# Redesigning a minibinder around an exposed methionine

On the Yarrowia protein YALI0D00220p, a methionine sits on a helix between a greasy patch and a run of glutamates. A 76-residue minibinder was modelled against it.

Target sequence: MRIQRRSMTSFYSYFPKTLPDGAPPKGKFELDPRALRNEFLRLQSQYHPDKLRQLTEEQRQGMSMEELEQRSADLNKAYKALCDPLQRAIHILQNRGIDVDEDKKDEEDISSGPPKGVEDMEALMEIMEVHEAIEEATEQSQIESLKEENAKRIEASIKELTSAFASDDLDKAKAATILLRYWTNIHSALDQWEAGKFNPVNH

Starting binder: PRSAAEQARILTRQLVEAAEAEGLGGLITDEVAEEIRERVEEKFRHSELIRQSEDPEGWGEVYLMSILLRLRERAA

The predicted pose of the binder on its target:
């Protein structure tokens, strides 16, 4: 008896109207968030307990109410992952056999040294410069400026992901995903920054 | 682990050798090399990123490359 794993099923397959071509490379990395939300809401309305109880045995295809509720939970997980470009990229790579978190199994984060899998030296230099700017910041206005700059890095990483997946360049997509996660963590650190305190980027 | 002073000496030597291999050695006088060494040593003593890192030499190499890239820009 074979156990089906969630990571083996593409989240894209849950939304055939919004995502008819599925995940990259056949489909596009970019998606229409309004269309995705509308399809998600329509699908979830079908898992309301009152509607599930009205199904005949043939309509349930032999599934228990617990199994139908699990499918609703899986739909919710798929929707949340696809809404977030970082989680979307991680999912696509995972289904292609690429584990973005492989290098973090024993230790998380930036304290391990320069991010492995990132070979773009300009990106690594930018990481160093951002850490220095955060360390030297003394006023909230400096932090707000760094947030604006970091938002541009996040946008650029998403564009790079789009390009990498369009060309099916999985090494490039992995590197861009690692950078996007890095800039997302920096954005969280900037949100938590307090003057006069030690403000590490990653705990 | 190597001291900040020892790391600065090693990385500056590596930078000079890399610059010479690319024909940029003329941009690094003895005075420029000593300034670079002092800046590298300061990074190793004071950068929280480097001081908290389990791979400070990896970040040192990133910093060395940033200097080399700036030398390439000045030569262009």
């Amino acid at each position: 008896m074979r156990i089906q794993r969630r990571s083996m099923t593409s989240f894209y397959s849950y939304f055939p109207k919004t995502l008819p071509d599925g995940a990259p490379p056949k489909g596009k990395f970019e998606l229409d968030p309004r269309a995705l939300r509308n399809e998600f809401l329509r699908l979830q309305s079908q898992y309301h307990p009152d509607k599930l109880r009205q199904l005949t045995e043939e309509q349930r295809q032999g599934m228990s109410m617990e199994e139908l509720e699990q499918r609703s939970a899986d739909l919710n997980k798929a929707y949340k992952a696809l809404c977030d470009p970082l989680q979307r990229a991680i999912h696509i790579l995972q289904n292609r056999g690429i584990d973005v978190d492989e290098d973090k199994k024993d230790e998380e984060d930036i304290s391990s040294g320069p991010p492995k899998g990132v070979e773009d030296m300009e990106a690594l230099m930018e990481i160093m410069e951002v850490h220095e700017a955060i360390e030297e910041a003394t006023e909230q206005s400096q932090i707000e400026s760094l947030k604006e700059e970091n938002a541009k890095r996040i946008e650029a990483s998403i564009k790079e992901l789009t390009s990498a997946f369009a060309s099916d360049d999985l090494d490039k997509a992995k590197a861009a995903t690692i950078l996007l996660r890095y800039w997302t963590n920096i954005h969280s650190a900037l949100d938590q920054w307090e003057a006069g305190k030690f403000n590490p980027v990653n705990h | 682990p190597r001291s900040a002073a020892e790391q600065a000496r090693i990385l500056t030597r590596q930078l000079v050798e890399a610059a010479e291999a690319e024909g940029l050695g003329g941009l690094i006088t003895d005075e420029v090399a000593e300034e670079i060494r002092e800046r590298v040593e300061e990074k190793f003593r004071h950068s929280e990123l480097i001081r908290q890192s389990e791979d400070p030499e990896g970040w040192g190499e990133v910093y060395l490359m940033s200097i080399l890239l700036r030398l390439r820009e000045r030569a262009a």

That methionine is target M128, and the binder's L49, W59, V62 and Y63 gathered around it. All structures here were computed, so every effect on binding is a prediction rather than a measurement. Each trial made substitutions in the reference, the best binder up to that point.

## Trial 1: E48->A and D55->E

Binder E48, in helix 3, lay against target E135 and hydrogen-bonded to it through the backbone. D55, in a loop, skimmed target S111 to P114. Predicted binding was essentially unchanged, and the reference stayed. A48 kept the hydrogen bond, which needs no particular side chain, while E55 remained peripheral.

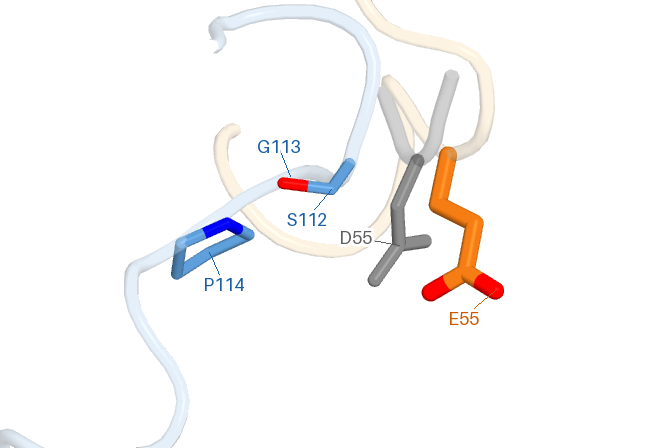
D55->E beside target S112, G113 and P114, with the old side chain gray, the new one orange and the target blue. Only one of the repeated predictions is pictured each time, with dashes for its possible hydrogen bonds; only those that persist from model to model count as bonds in the text.

## Trial 2: E48->R and L49->F

Next to E48, binder L49 rested on target I110, M128 and H131. The pair outperformed the reference in silico and was carried forward. F49 kept those partners, reached target E132 and E135, and added a backbone hydrogen bond to E135. R48 kept its own. The ring probably covers more surface, and arginine may suit the acidic neighborhood, but their contributions were not separated.

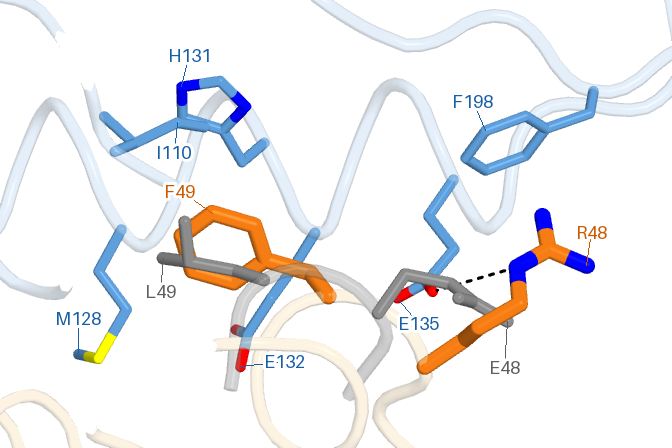
L49->F and E48->R with target I110, M128, H131, E132 and E135.

## Trial 3: D55->L

Binder D55 only grazed the target's S111 to P114. With leucine there, the design was far less likely to bind, by the model, and was dropped. No reliable pose emerged. Since glutamate had been tolerated, this loop may prefer an acidic or polar residue.

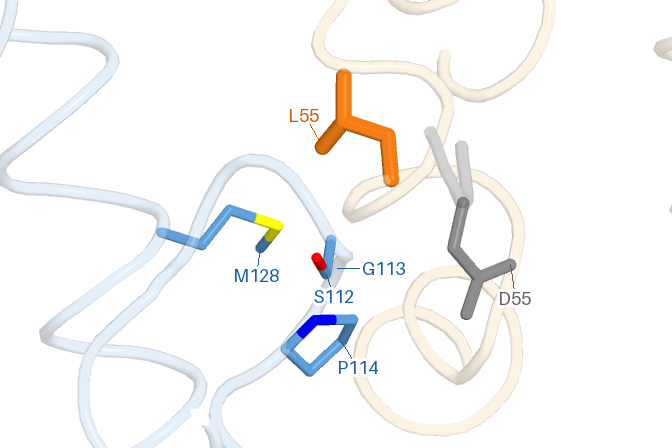
D55->L, overlaid on the reference pose, near target S112, G113 and P114.

## Trial 4: S53->V

Binder S53, in the same loop, brushed target I110 to G113. Predicted binding fell sharply, and serine stayed. The model could not place the variant with confidence, perhaps because valine is too bulky or restricts the loop's shape.

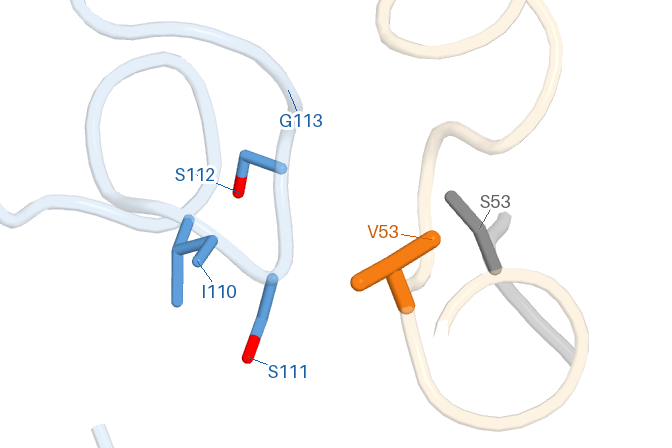
S53->V beside target I110, S111, S112 and G113.

## Trial 5: S53->Y

The same lightly contacting serine became a large aromatic residue. This variant badly underperformed in silico and was discarded, again without a dependable pose. Tyrosine retains a hydroxyl, so the two results suggest that small size matters here.

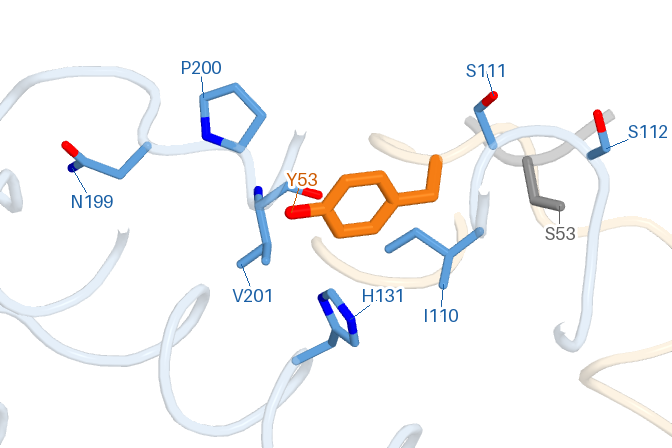
S53->Y, overlaid on the reference pose, near target I110 to S112, H131 and N199 to V201.

## Trial 6: Q52->L and Y63->K

Binder Q52, in helix 3, made glancing contact with target F198, while Y63, in helix 4, leaned on target M128. Predicted binding was greatly reduced, and neither substitution was kept. The pose became uncertain. A charge beside the methionine is a plausible cause, though L52 could also be responsible.

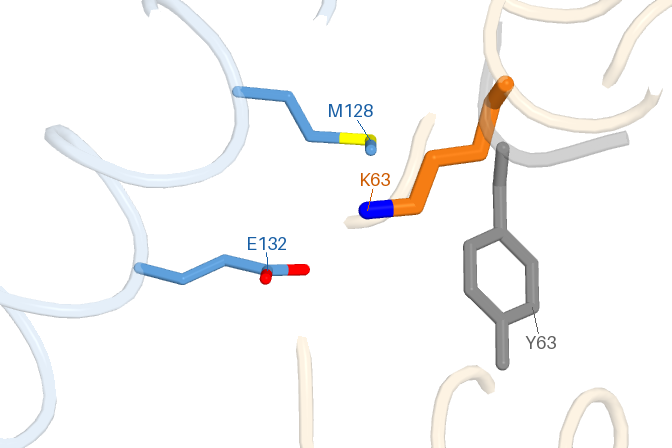
Y63->K, overlaid on the reference pose, near target M128 and E132.

## Trial 7: D55->F

Binder D55, at the fringe of target S111 to P114, now became phenylalanine. The model rated this design far less likely to bind, so aspartate remained. As with leucine, no convincing pose was found, reinforcing the inference that hydrophobic side chains do not suit this spot.

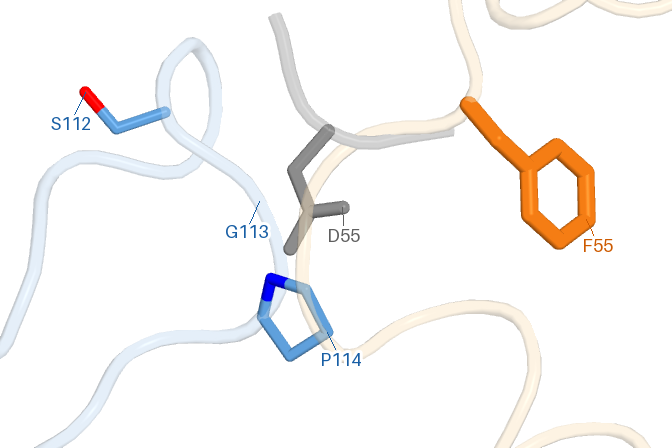
D55->F, overlaid on the reference pose, near target S112, G113 and P114.

## Trial 8: M65->Q

Binder M65, in helix 4, sat against target M121. Predicted binding improved, and the variant became the reference. Q65 touched the same methionine, so the contacts do not explain the gain. A polar tip may be more comfortable at the patch's edge.

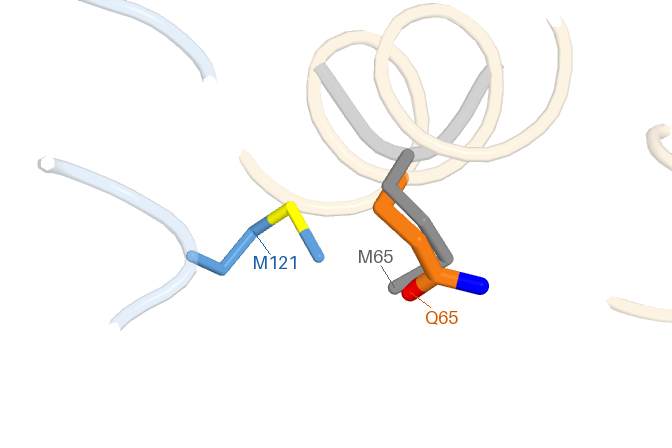
M65->Q beside target M121.

## Trial 9: Y63->I

Binder Y63 still lay against target M128. Isoleucine made the design more likely to bind, by the model, and was adopted. I63 kept that contact, binder K43 reached M128 too, and binder S47 gained packing and a hydrogen bond with target E132. The backbone bonds from binder R48 and F49 to target E135 disappeared. A smaller hydrophobic side chain may have let the binder settle differently.

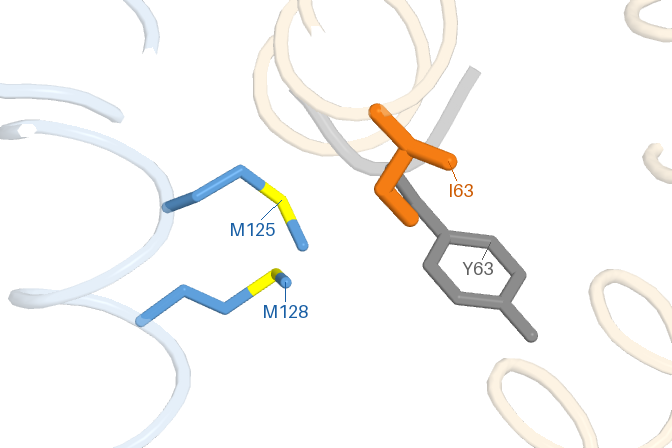
Y63->I with target M125 and M128.

## Trial 10: E42->R

Binder E42, in helix 2, had no persistent contact with the target. Reversing its charge reduced predicted binding, and glutamate stayed. R42 made no lasting contact either, leaving the loss unexplained by the interface.

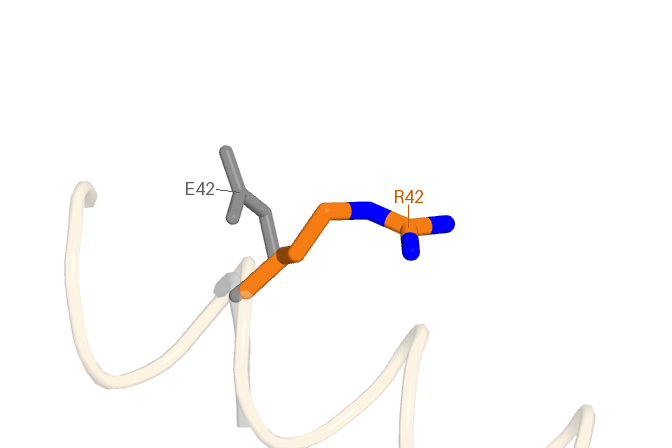
E42->R, with no target residue close enough to draw.

## Trial 11: F49->I, I50->M, D55->E and I63->L

Binder F49 covered target I110, M128, H131 and E132. I50 and I63 both met M128, and D55 skirted S111 to P114. The combination underperformed by a wide margin in silico and was set aside. I49 kept only I110 and H131, M50 scarcely reached M128, and L63 lost steady contact. E55 stayed marginal. Although binder W59 gained contacts, the loosened grip on M128 probably outweighed them.

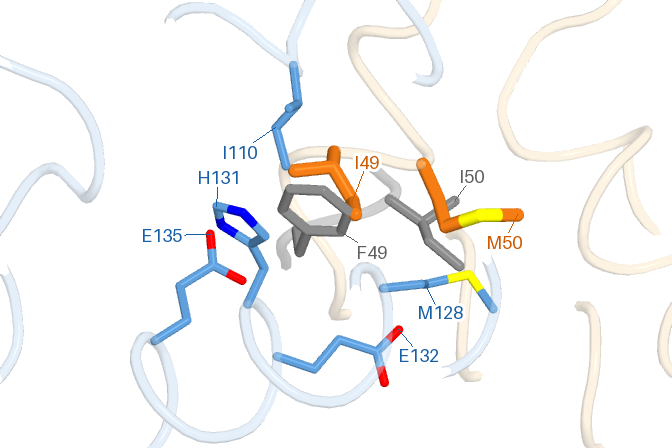
F49->I and I50->M with target I110, M128, H131, E132 and E135.

## Trial 12: K43->R, S47->G, F49->Y and L69->V

Binder K43 touched target M128 and formed a salt bridge with E132, which S47 hydrogen-bonded. F49 spanned target I110 to E132, and L69, in helix 4, met target E122. Predicted binding dropped steeply, and the reference held. With no trustworthy pose and several contacts altered together, no single substitution can be blamed.

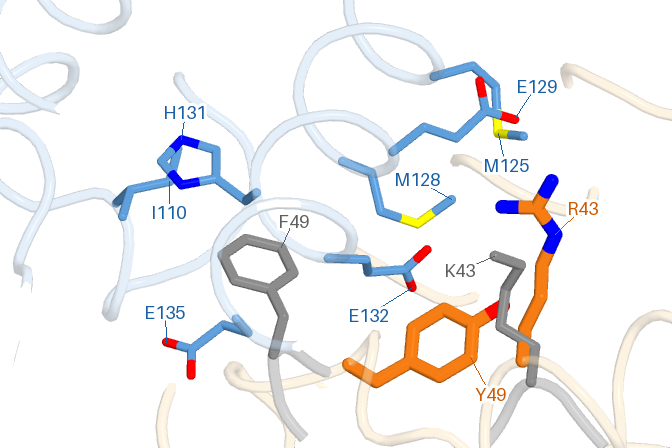
F49->Y and K43->R, overlaid on the reference pose, near target I110, M128, H131 and E132.

## Trial 13: S47->L and L69->R

Binder S47, in the loop before helix 3, hydrogen-bonded to target E132, while L69 rested against target E122. By the model, the pair was much less likely to bind, and it was rejected. The binder could not be confidently positioned, so any hydrogen bond lost or charge gained could not be assessed.

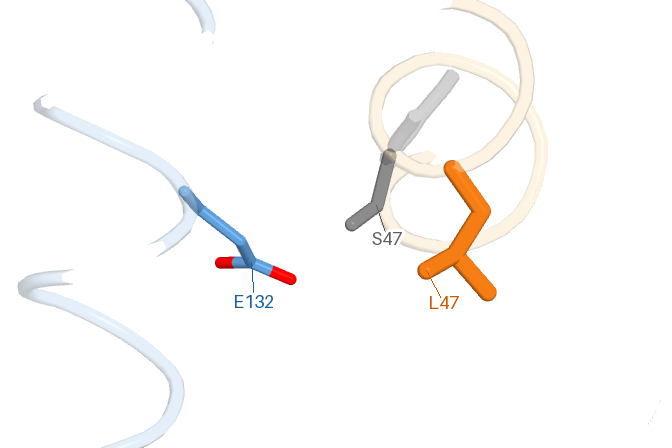
S47->L, overlaid on the reference pose, beside target E132.

## Trial 14: I28->V, S47->L, E54->G and R74->A

Binder S47 again started out bonded to target E132. Loop residue E54 lay along target S111 and S112, with a backbone-to-backbone hydrogen bond to S111. I28 and R74 had no steady target contacts. The set outperformed the reference in silico and replaced it.

L47 lay against E132 without a hydrogen bond, and G54 kept the bond to S111. Binder R48 and F49 recovered their backbone bonds to target E135, while K43 and I50 left M128. Glycine may relax the loop, but no substitution can take sole credit. Leucine 47 was evidently tolerable here, which casts suspicion on L69->R in trial 13.

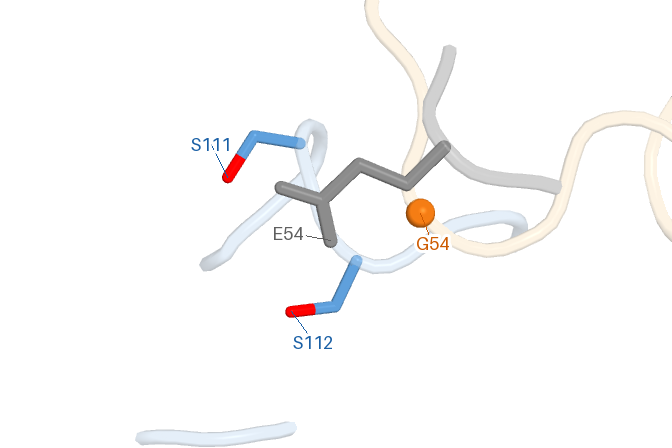
E54->G beside target S111 and S112.

## Trial 15: L47->P and L64->V

Binder L47 rested on target E132, and L64, in helix 4, had no sustained target contact. Predicted binding was heavily reduced, so both leucines stayed. P47 merely brushed target E135, and binder F49 lost its packing against I110, E132 and E135. Proline may have distorted the approach to helix 3, though valine could also have disturbed helix 4.

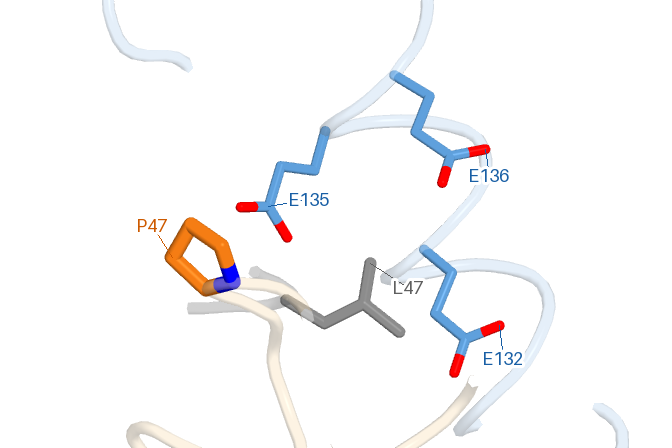
L47->P near target E132, E135 and E136.

## Trial 16: V40->I and Q52->D

Binder V40, in helix 2, made no regular target contact, and Q52 now grazed target S111. Predicted binding was about the same, and the reference was retained. I40 and D52 stayed similarly peripheral, which probably explains the indifference.

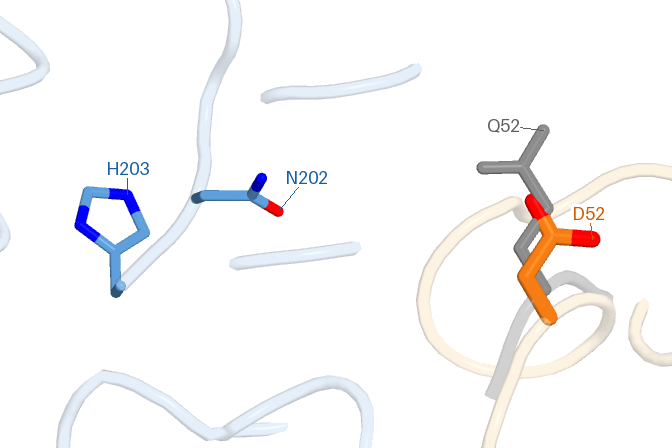
Q52->D near target N202 and H203.

## The resulting design

The best design came from trial 14. It carried I28->V, S47->L, E48->R, L49->F, E54->G, Y63->I, M65->Q and R74->A, and far outperformed the start in silico, with a confidently predicted interface.

Final binder: PRSAAEQARILTRQLVEAAEAEGLGGLVTDEVAEEIRERVEEKFRHLRFIRQSGDPEGWGEVILQSILLRLREAAA

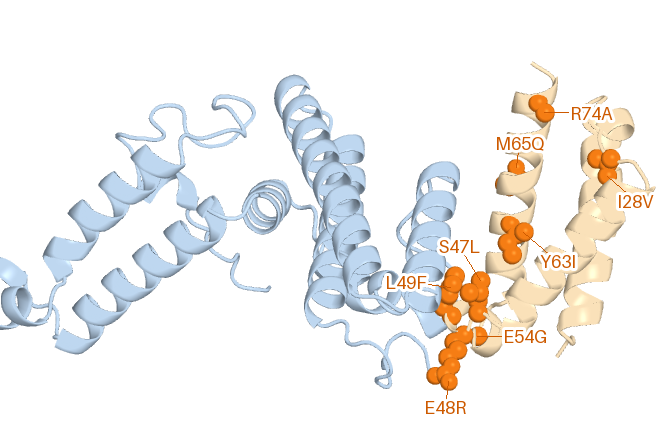
The final complex, with the target pale blue, the binder pale orange and the changed side chains as orange spheres.

## What this target wants

The predictions favor hydrophobic cover for target M128, supplied by binder F49, W59, V62 and I63. Phenylalanine at 49 also reaches target I110 and H131, W59 meets target G113 and P114, and V62 spans target M121, L124 and M125. Isoleucine beat tyrosine at 63, and polar Q65 and S66 border the methionine patch.

On the acidic side, the favored design pairs binder K43 with target E132 and sets L47 against it. Backbone hydrogen bonds join binder 48 and 49 to target E135, and binder 54 to target S111.

The models favor keeping binder 53 small and 55 acidic, despite their light contacts, and argue against arginine at 42. More tentatively, because these came in combinations, they discourage proline at 47, lysine at 63, replacing L69, and substitutions that pull the binder away from target M128.